Nanobody designs against a bacterial YCII-related domain-containing protein

Target sequence: MAYVYLMDNKKALNLETVKKHVQYLKKLDDLGKLVLCGPFTDYDGGMVILECKNIEEARAIAESDPFIKEGYKTFELRTLGIANKENNYGL

Starting nanobody, numbered sequentially like the target: EVQLQASGGGFVQPGGSLRLSCAASGSTELPNAVGWFRQAPGKEREFVSAIFGTTKTYSYYADSVKGRFTISRDNSKNTVYLQMNSLRAEDTATYYCAPILWSFRAKDYDYWGQGTQVTVSS

All structures and binding changes described here were predicted by a computational model, and none was measured.

Design 1. The predicted effect of D to L at position 108, in the nanobody's CDR3, was strongly negative. The aspartate had packed against and hydrogen-bonded to target N9, while its backbone paired with target L13. Leucine removed a negative charge near target D44, but it could not supply the side-chain hydrogen bond, which may have mattered more. The variant had no reliable modelled pose, and the starting sequence remained the current lead.

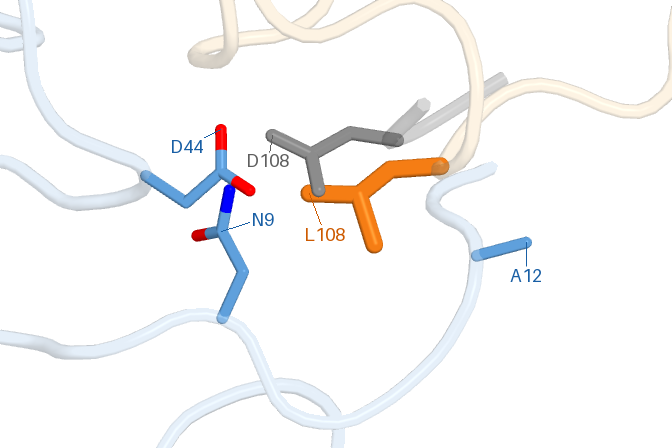
D to L at nanobody position 108 with target N9, A12 and D44, showing the old side chain in gray, the new one in orange and target residues in blue. Here and below, any dashes link polar atoms that lie close in one sampled model; a bond that most other predictions lack is treated as absent in the text.

Design 2. With L to I at position 101, also in CDR3, affinity was estimated to be far lower than that of the current lead. The leucine had rested on target L13, N14, L15 and V18, where a loop meets a helix. Isoleucine is equally large but branches nearer the backbone, so the patch may be sensitive to shape. The model could not place this variant with confidence.

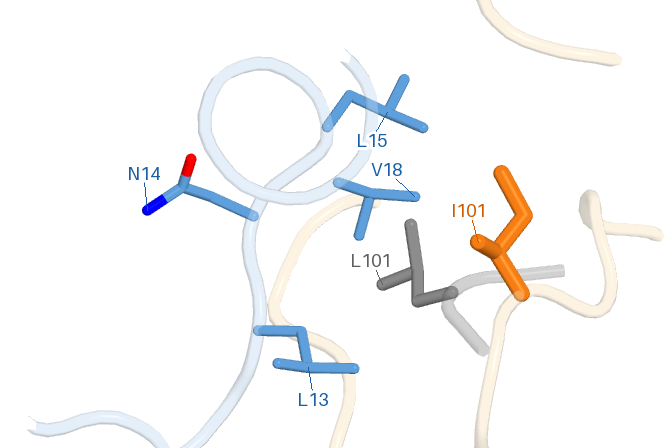
L to I at nanobody position 101, with target L13, N14, L15 and V18.

Design 3. The variant with L to F at position 101 showed greatly reduced predicted binding. A rigid aromatic ring may have suited the surface around target L15 and V18 less well than leucine did, although no dependable pose emerged to confirm this.

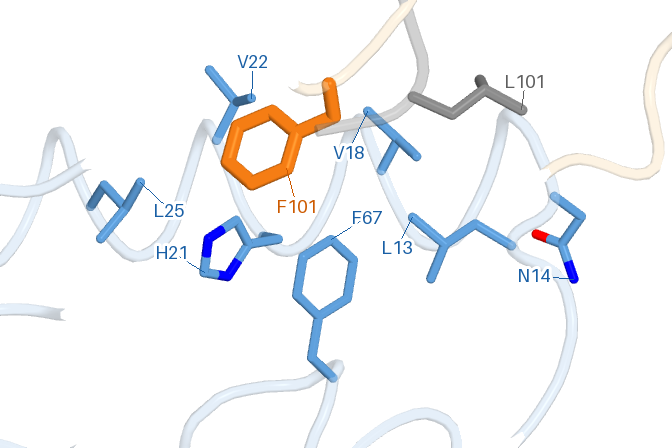
L to F at nanobody position 101, with target residues including L13, V18, H21 and F67.

Design 4. Substituting L to A at position 101 had a strongly negative computed effect on binding. The pose was again uncertain, but a methyl group would probably leave much of the hydrophobic patch on target L13, L15 and V18 uncovered. The current lead kept its leucine.

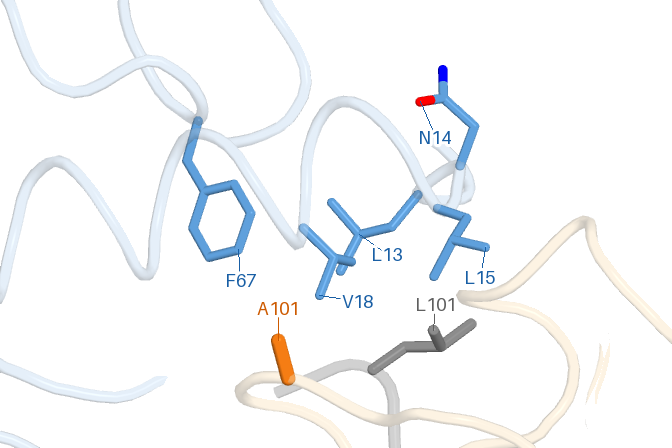
L to A at nanobody position 101, with target L13, N14, L15, V18 and F67.

Design 5. Combining P to T at position 31 with D to Q at position 110 gave a higher estimated affinity than the current lead. Position 31, in CDR1, made no lasting target contact with either residue. In CDR3, D110 had packed against target A12, which the glutamine only grazed. These contacts did not explain the gain, and neither substitution could be credited alone. Both were carried forward in the new lead.

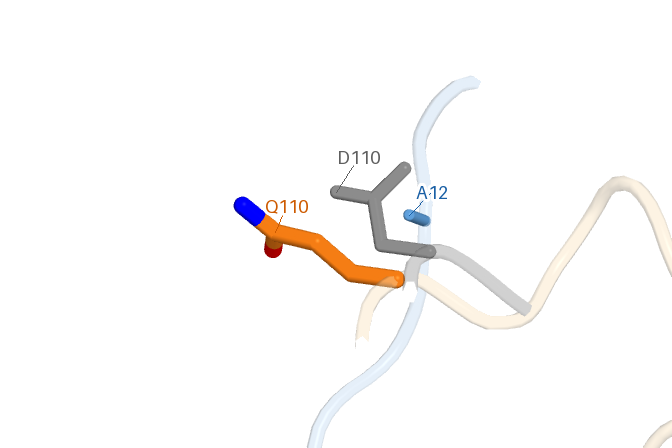
D to Q at nanobody position 110, with target A12.

Design 6. Made in the new lead, L to F at position 101 showed reduced predicted binding. This time the ring could be placed, and it touched the same target residues as leucine: L13, N14, L15 and V18. Nanobody F52 also gained packing on target P39, and nanobody Q110 on target A12. The decline despite these contacts suggested that fit mattered more here than hydrophobic bulk.

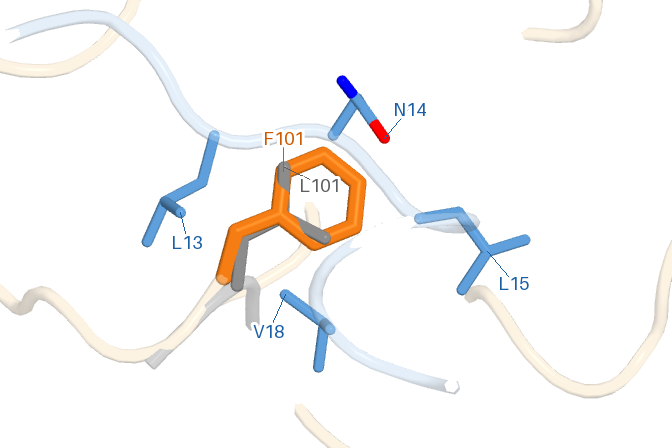
L to F at nanobody position 101, with target L13, N14, L15 and V18.

Design 7. The modelled effect of D to I at position 108 was negative. Isoleucine packed on target N9 and L13 and kept the backbone pairing with L13, but the hydrogen bond to N9 disappeared. Nanobody K107 moved against target D44, while nanobody R105 lost its salt bridge to D44 and framework Y60 left target T41. Together with design 1, this suggested that hydrophobic packing was a poor replacement for the aspartate's polar contact.

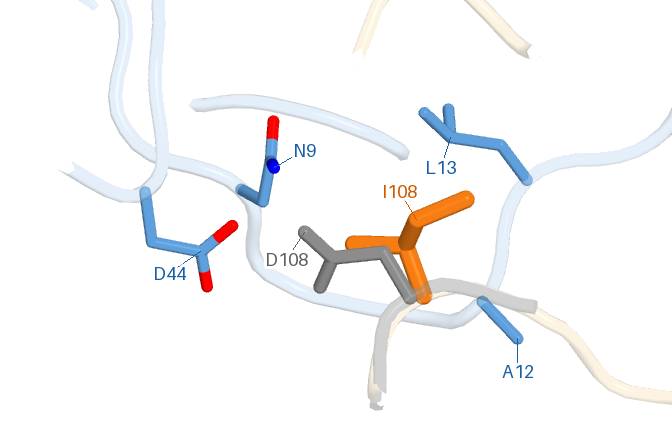
D to I at nanobody position 108, with target N9, A12, L13 and D44.

Design 8. For W to F at position 102 in CDR3, estimated affinity fell far below that of the current lead. The tryptophan had spanned target strand residues M7, C37, G38 and P39, nearby G46, and helical H21, L25 and F67. Phenylalanine lost M7, C37, G38 and G46 and leaned toward the helix at target V18 and V22. The smaller ring apparently could not reach both sides of the pocket. New contacts from nanobody E29 to target K19, a salt bridge, and from nanobody L30 to target L15 did not compensate.

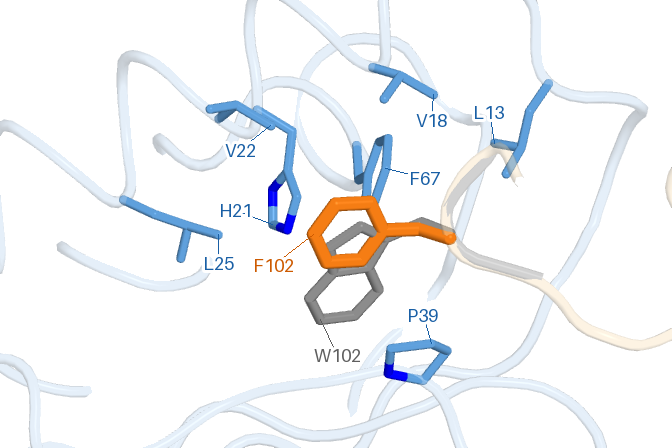
W to F at nanobody position 102, with target residues including V18, H21, V22, L25, P39 and F67.

Design 9. The variant with W to L at position 102 showed weaker binding in the model. Leucine reached only target V18, H21 and F67, giving up the strand side of the pocket, while nanobody D108 gained packing on target L13. Incomplete filling was again the likely cost, although the contacts did not explain why leucine fared less badly than phenylalanine.

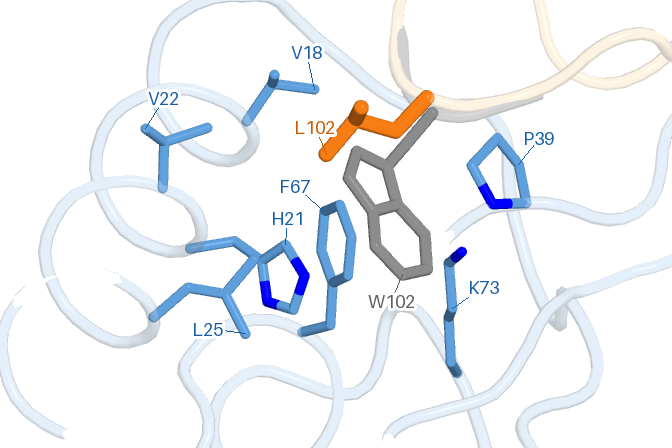
W to L at nanobody position 102, with target residues including V18, H21 and F67.

Design 10. Together, W to L at position 102 and K to D at position 107 had a strongly negative predicted effect. No trustworthy pose was found. Since the leucine alone had done less harm, the aspartate probably added to the loss. Nanobody K107 had lain at the edge of target D44, and reversing its charge could have caused repulsion.

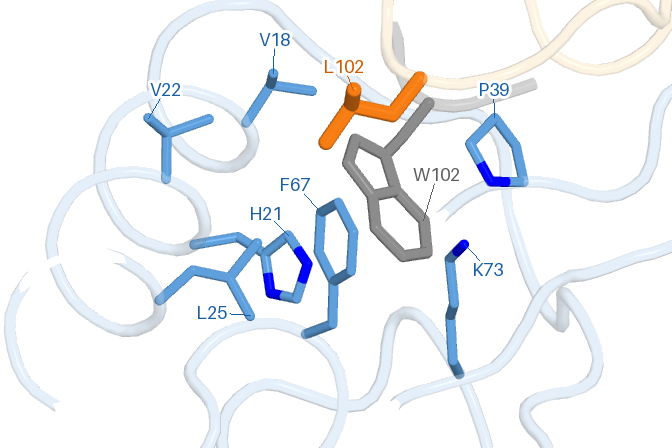
W to L at nanobody position 102, with target residues including V18, H21, P39 and F67.

Design 11. With T to G at position 54 in CDR2, affinity was estimated to exceed that of the current lead. Neither residue touched the target consistently, so contacts offered no explanation. Glycine permits backbone angles that threonine disfavors and may have let the loop settle differently. The substitution was kept, and this design became the current lead.

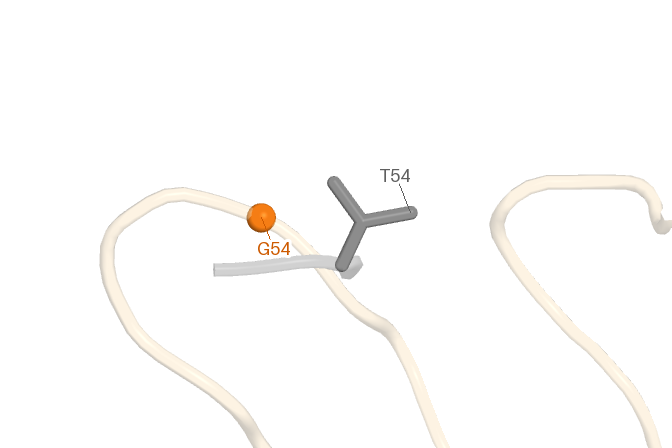
T to G at nanobody position 54, with the old binder laid onto the new pose and no target residue close enough to draw.

Design 12. The variant with F to N at position 104 in CDR3 showed a large drop in predicted binding. The phenylalanine had packed on target P39 and T41, whereas asparagine offered only a hydrogen bond to the T41 backbone. Nanobody E1 and F52 gained packing on target L15 and T41, respectively, and nanobody W102 formed a backbone hydrogen bond with target K73. These additions apparently could not replace an aromatic face lying against the proline.

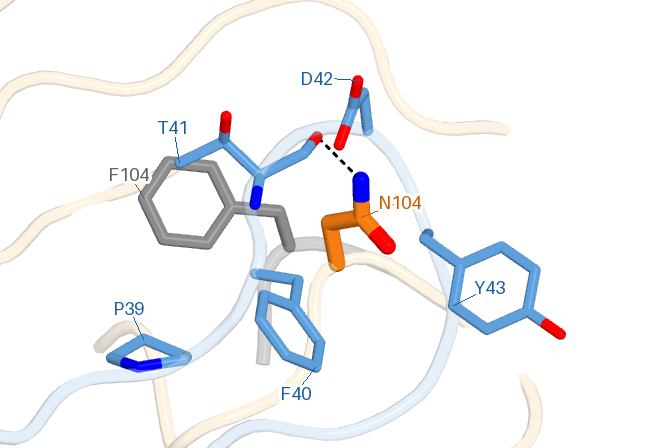
F to N at nanobody position 104, with target P39, F40, T41, D42 and Y43.

Design 13. The computed effect of P to D at position 99, early in CDR3, was about neutral. Both residues only brushed target L15, and nanobody V2 lost its packing on that leucine. The position seemed peripheral enough to tolerate a charge, but the substitution was not adopted.

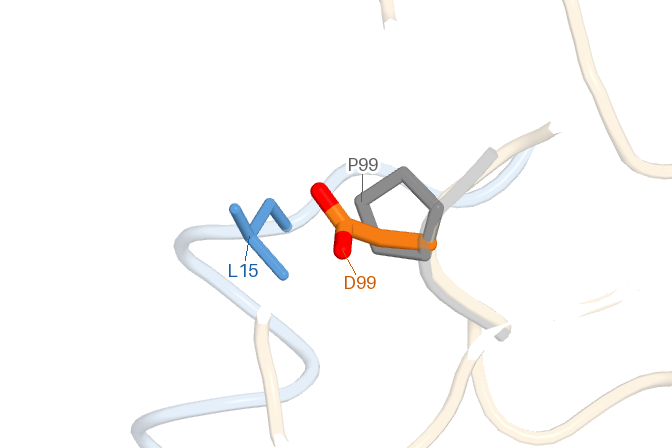
P to D at nanobody position 99, with target L15.

Design 14. Pairing F to M at position 52 with S to R at position 103 put estimated affinity far below that of the current lead. In CDR2, methionine lost the light touch that F52 had on target P39. In CDR3, S103 had skimmed target N9, L13 and P39, while arginine packed on L13. Nanobody Q110 gained target A12, but nanobody L101 lost target L13 and N14, and nanobody R105 stopped packing on target D44. The long arginine may have displaced its neighbors, though the two substitutions were not tested separately.

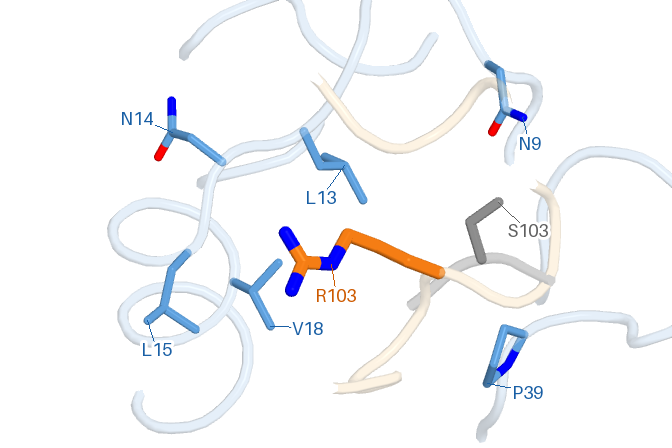
S to R at nanobody position 103, with target residues including N9, L13, N14 and P39.

Design 15. The variant with Y to K at position 109 in CDR3 showed sharply reduced modelled binding. It could not be positioned reliably. The tyrosine had made only marginal contact with target A12, too little to account for the loss. Its ring may instead have supported the shape of CDR3.

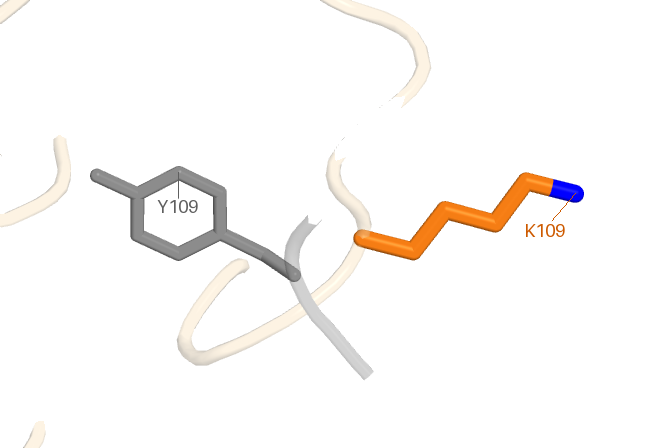
Y to K at nanobody position 109, with no target residue close enough to draw.

Design 16. The predicted effect of W to Y at position 102 was strongly negative. Tyrosine kept target H21, P39 and F67 and added V18, L25 and a backbone hydrogen bond with K73. Nanobody E1 also gained contacts with target N14 and L15. Like phenylalanine and leucine, however, tyrosine missed target M7, C37 and G38, reinforcing the inference that tryptophan's reach to the strands mattered.

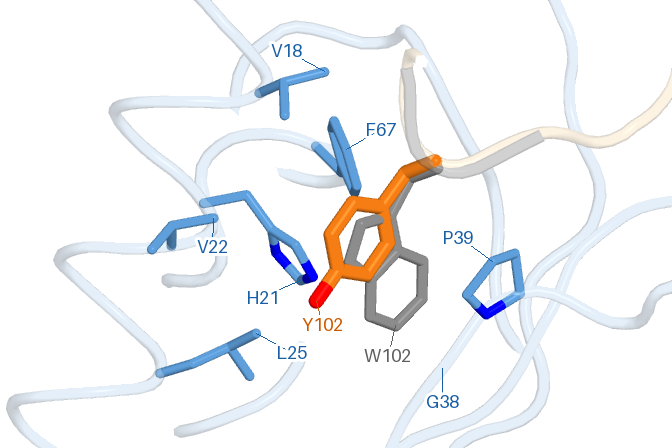
W to Y at nanobody position 102, with target residues including V18, H21, L25, G38, P39 and F67.

Design 17. With S to T at position 103, estimated affinity stayed close to that of the current lead. Threonine packed on target L13, replacing serine's faint contacts with target N9, L13 and P39. There seemed to be room for an extra methyl group but little reward for it, and the serine was retained.

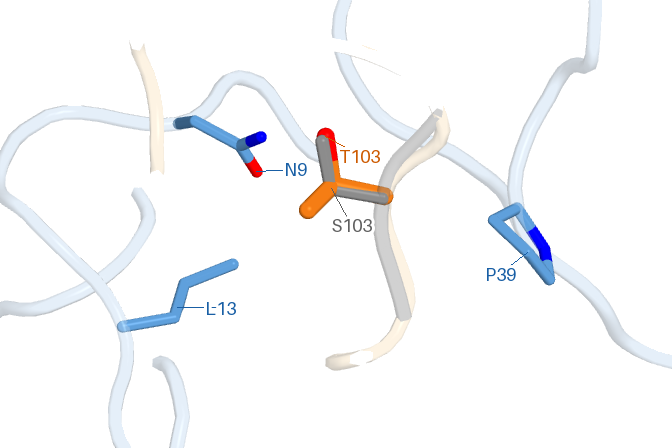
S to T at nanobody position 103, with target N9, L13 and P39.

Design 18. The variant combining W to V at position 102 with F to S at position 104 showed much weaker predicted binding. It yielded no credible pose. Both aromatic side chains around target P39 had been replaced by small ones, probably stripping much of the interface's hydrophobic core. Their separate shares of the loss were unknown.

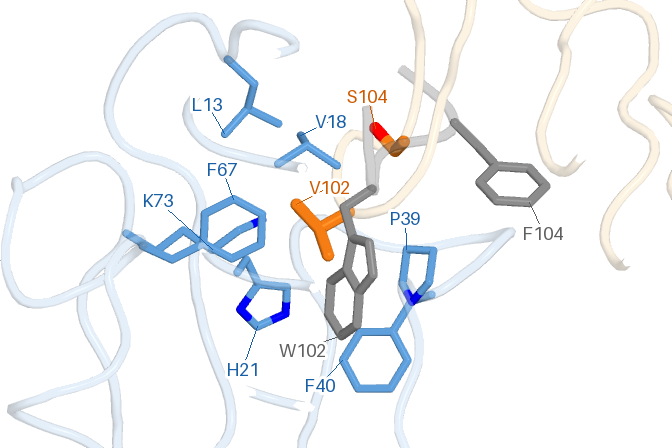
W to V at nanobody position 102 and F to S at position 104, laid onto the earlier design's pose, with target residues including H21, P39, F40 and F67.

Design 19. The computed effect of R to F at position 105 in CDR3 was positive. Arginine had packed on target D44 and formed a salt bridge with it. Phenylalanine lay along target D42, Y43 and D44, and in this design nanobody K107 supplied a salt bridge to D44. Broader packing on the loop, with a neighbor pairing the charge, plausibly explained the gain. This design became the current lead.

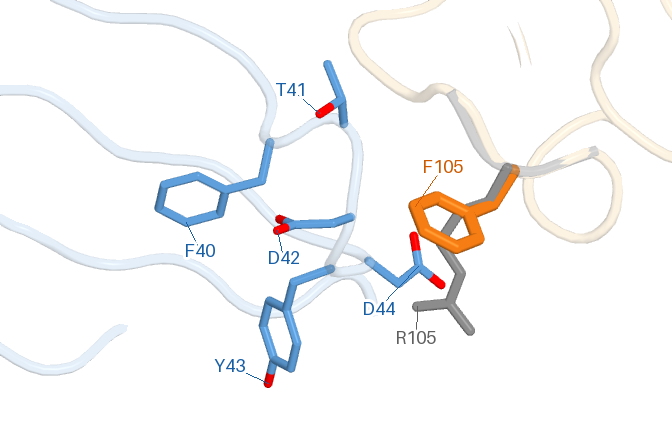
R to F at nanobody position 105, with target F40, T41, D42, Y43 and D44.

The best design overall was design 19, which carried P to T at position 31, T to G at position 54, R to F at position 105 and D to Q at position 110. Its interface was modelled with confidence, and its predicted binding was far better than that of the starting nanobody.

Final sequence: EVQLQASGGGFVQPGGSLRLSCAASGSTELTNAVGWFRQAPGKEREFVSAIFGGTKTYSYYADSVKGRFTISRDNSKNTVYLQMNSLRAEDTATYYCAPILWSFFAKDYQYWGQGTQVTVSS

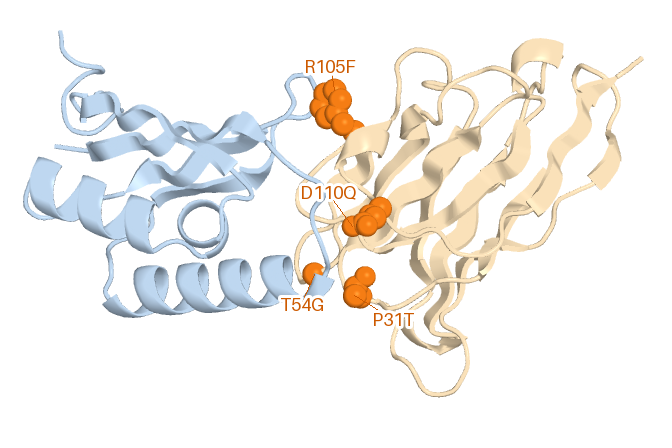
The whole final complex, with the target in pale blue, the nanobody in pale orange and side chains that differ from the start as orange spheres.

The predictions favored an interface carried by CDR3, with hydrophobic side chains of particular shapes. Nanobody position 102 needed tryptophan to span the pocket from target M7, C37, G38 and P39 to H21 and F67. Position 101 did best with leucine against target L13, N14, L15 and V18. Phenylalanine was preferred at position 104, over target P39 and T41, and at position 105, along the target loop from D42 to D44. The favored polar contacts were aspartate at position 108, hydrogen-bonded to target N9, and lysine at position 107, paired with target D44.

Around that core, the model favored keeping nanobody Y109, and it accepted serine or threonine at position 103 and proline or aspartate at position 99. Glycine at position 54 and the pair T31 and Q110 helped for reasons the contacts did not reveal. The predictions argued against smaller residues at 102, changes of size or branching at 101, a small polar residue at 104 and hydrophobic replacements at 108. Less certainly, because they were tested alongside other substitutions, they also argued against an acid at 107 and the combination of M52 with R103.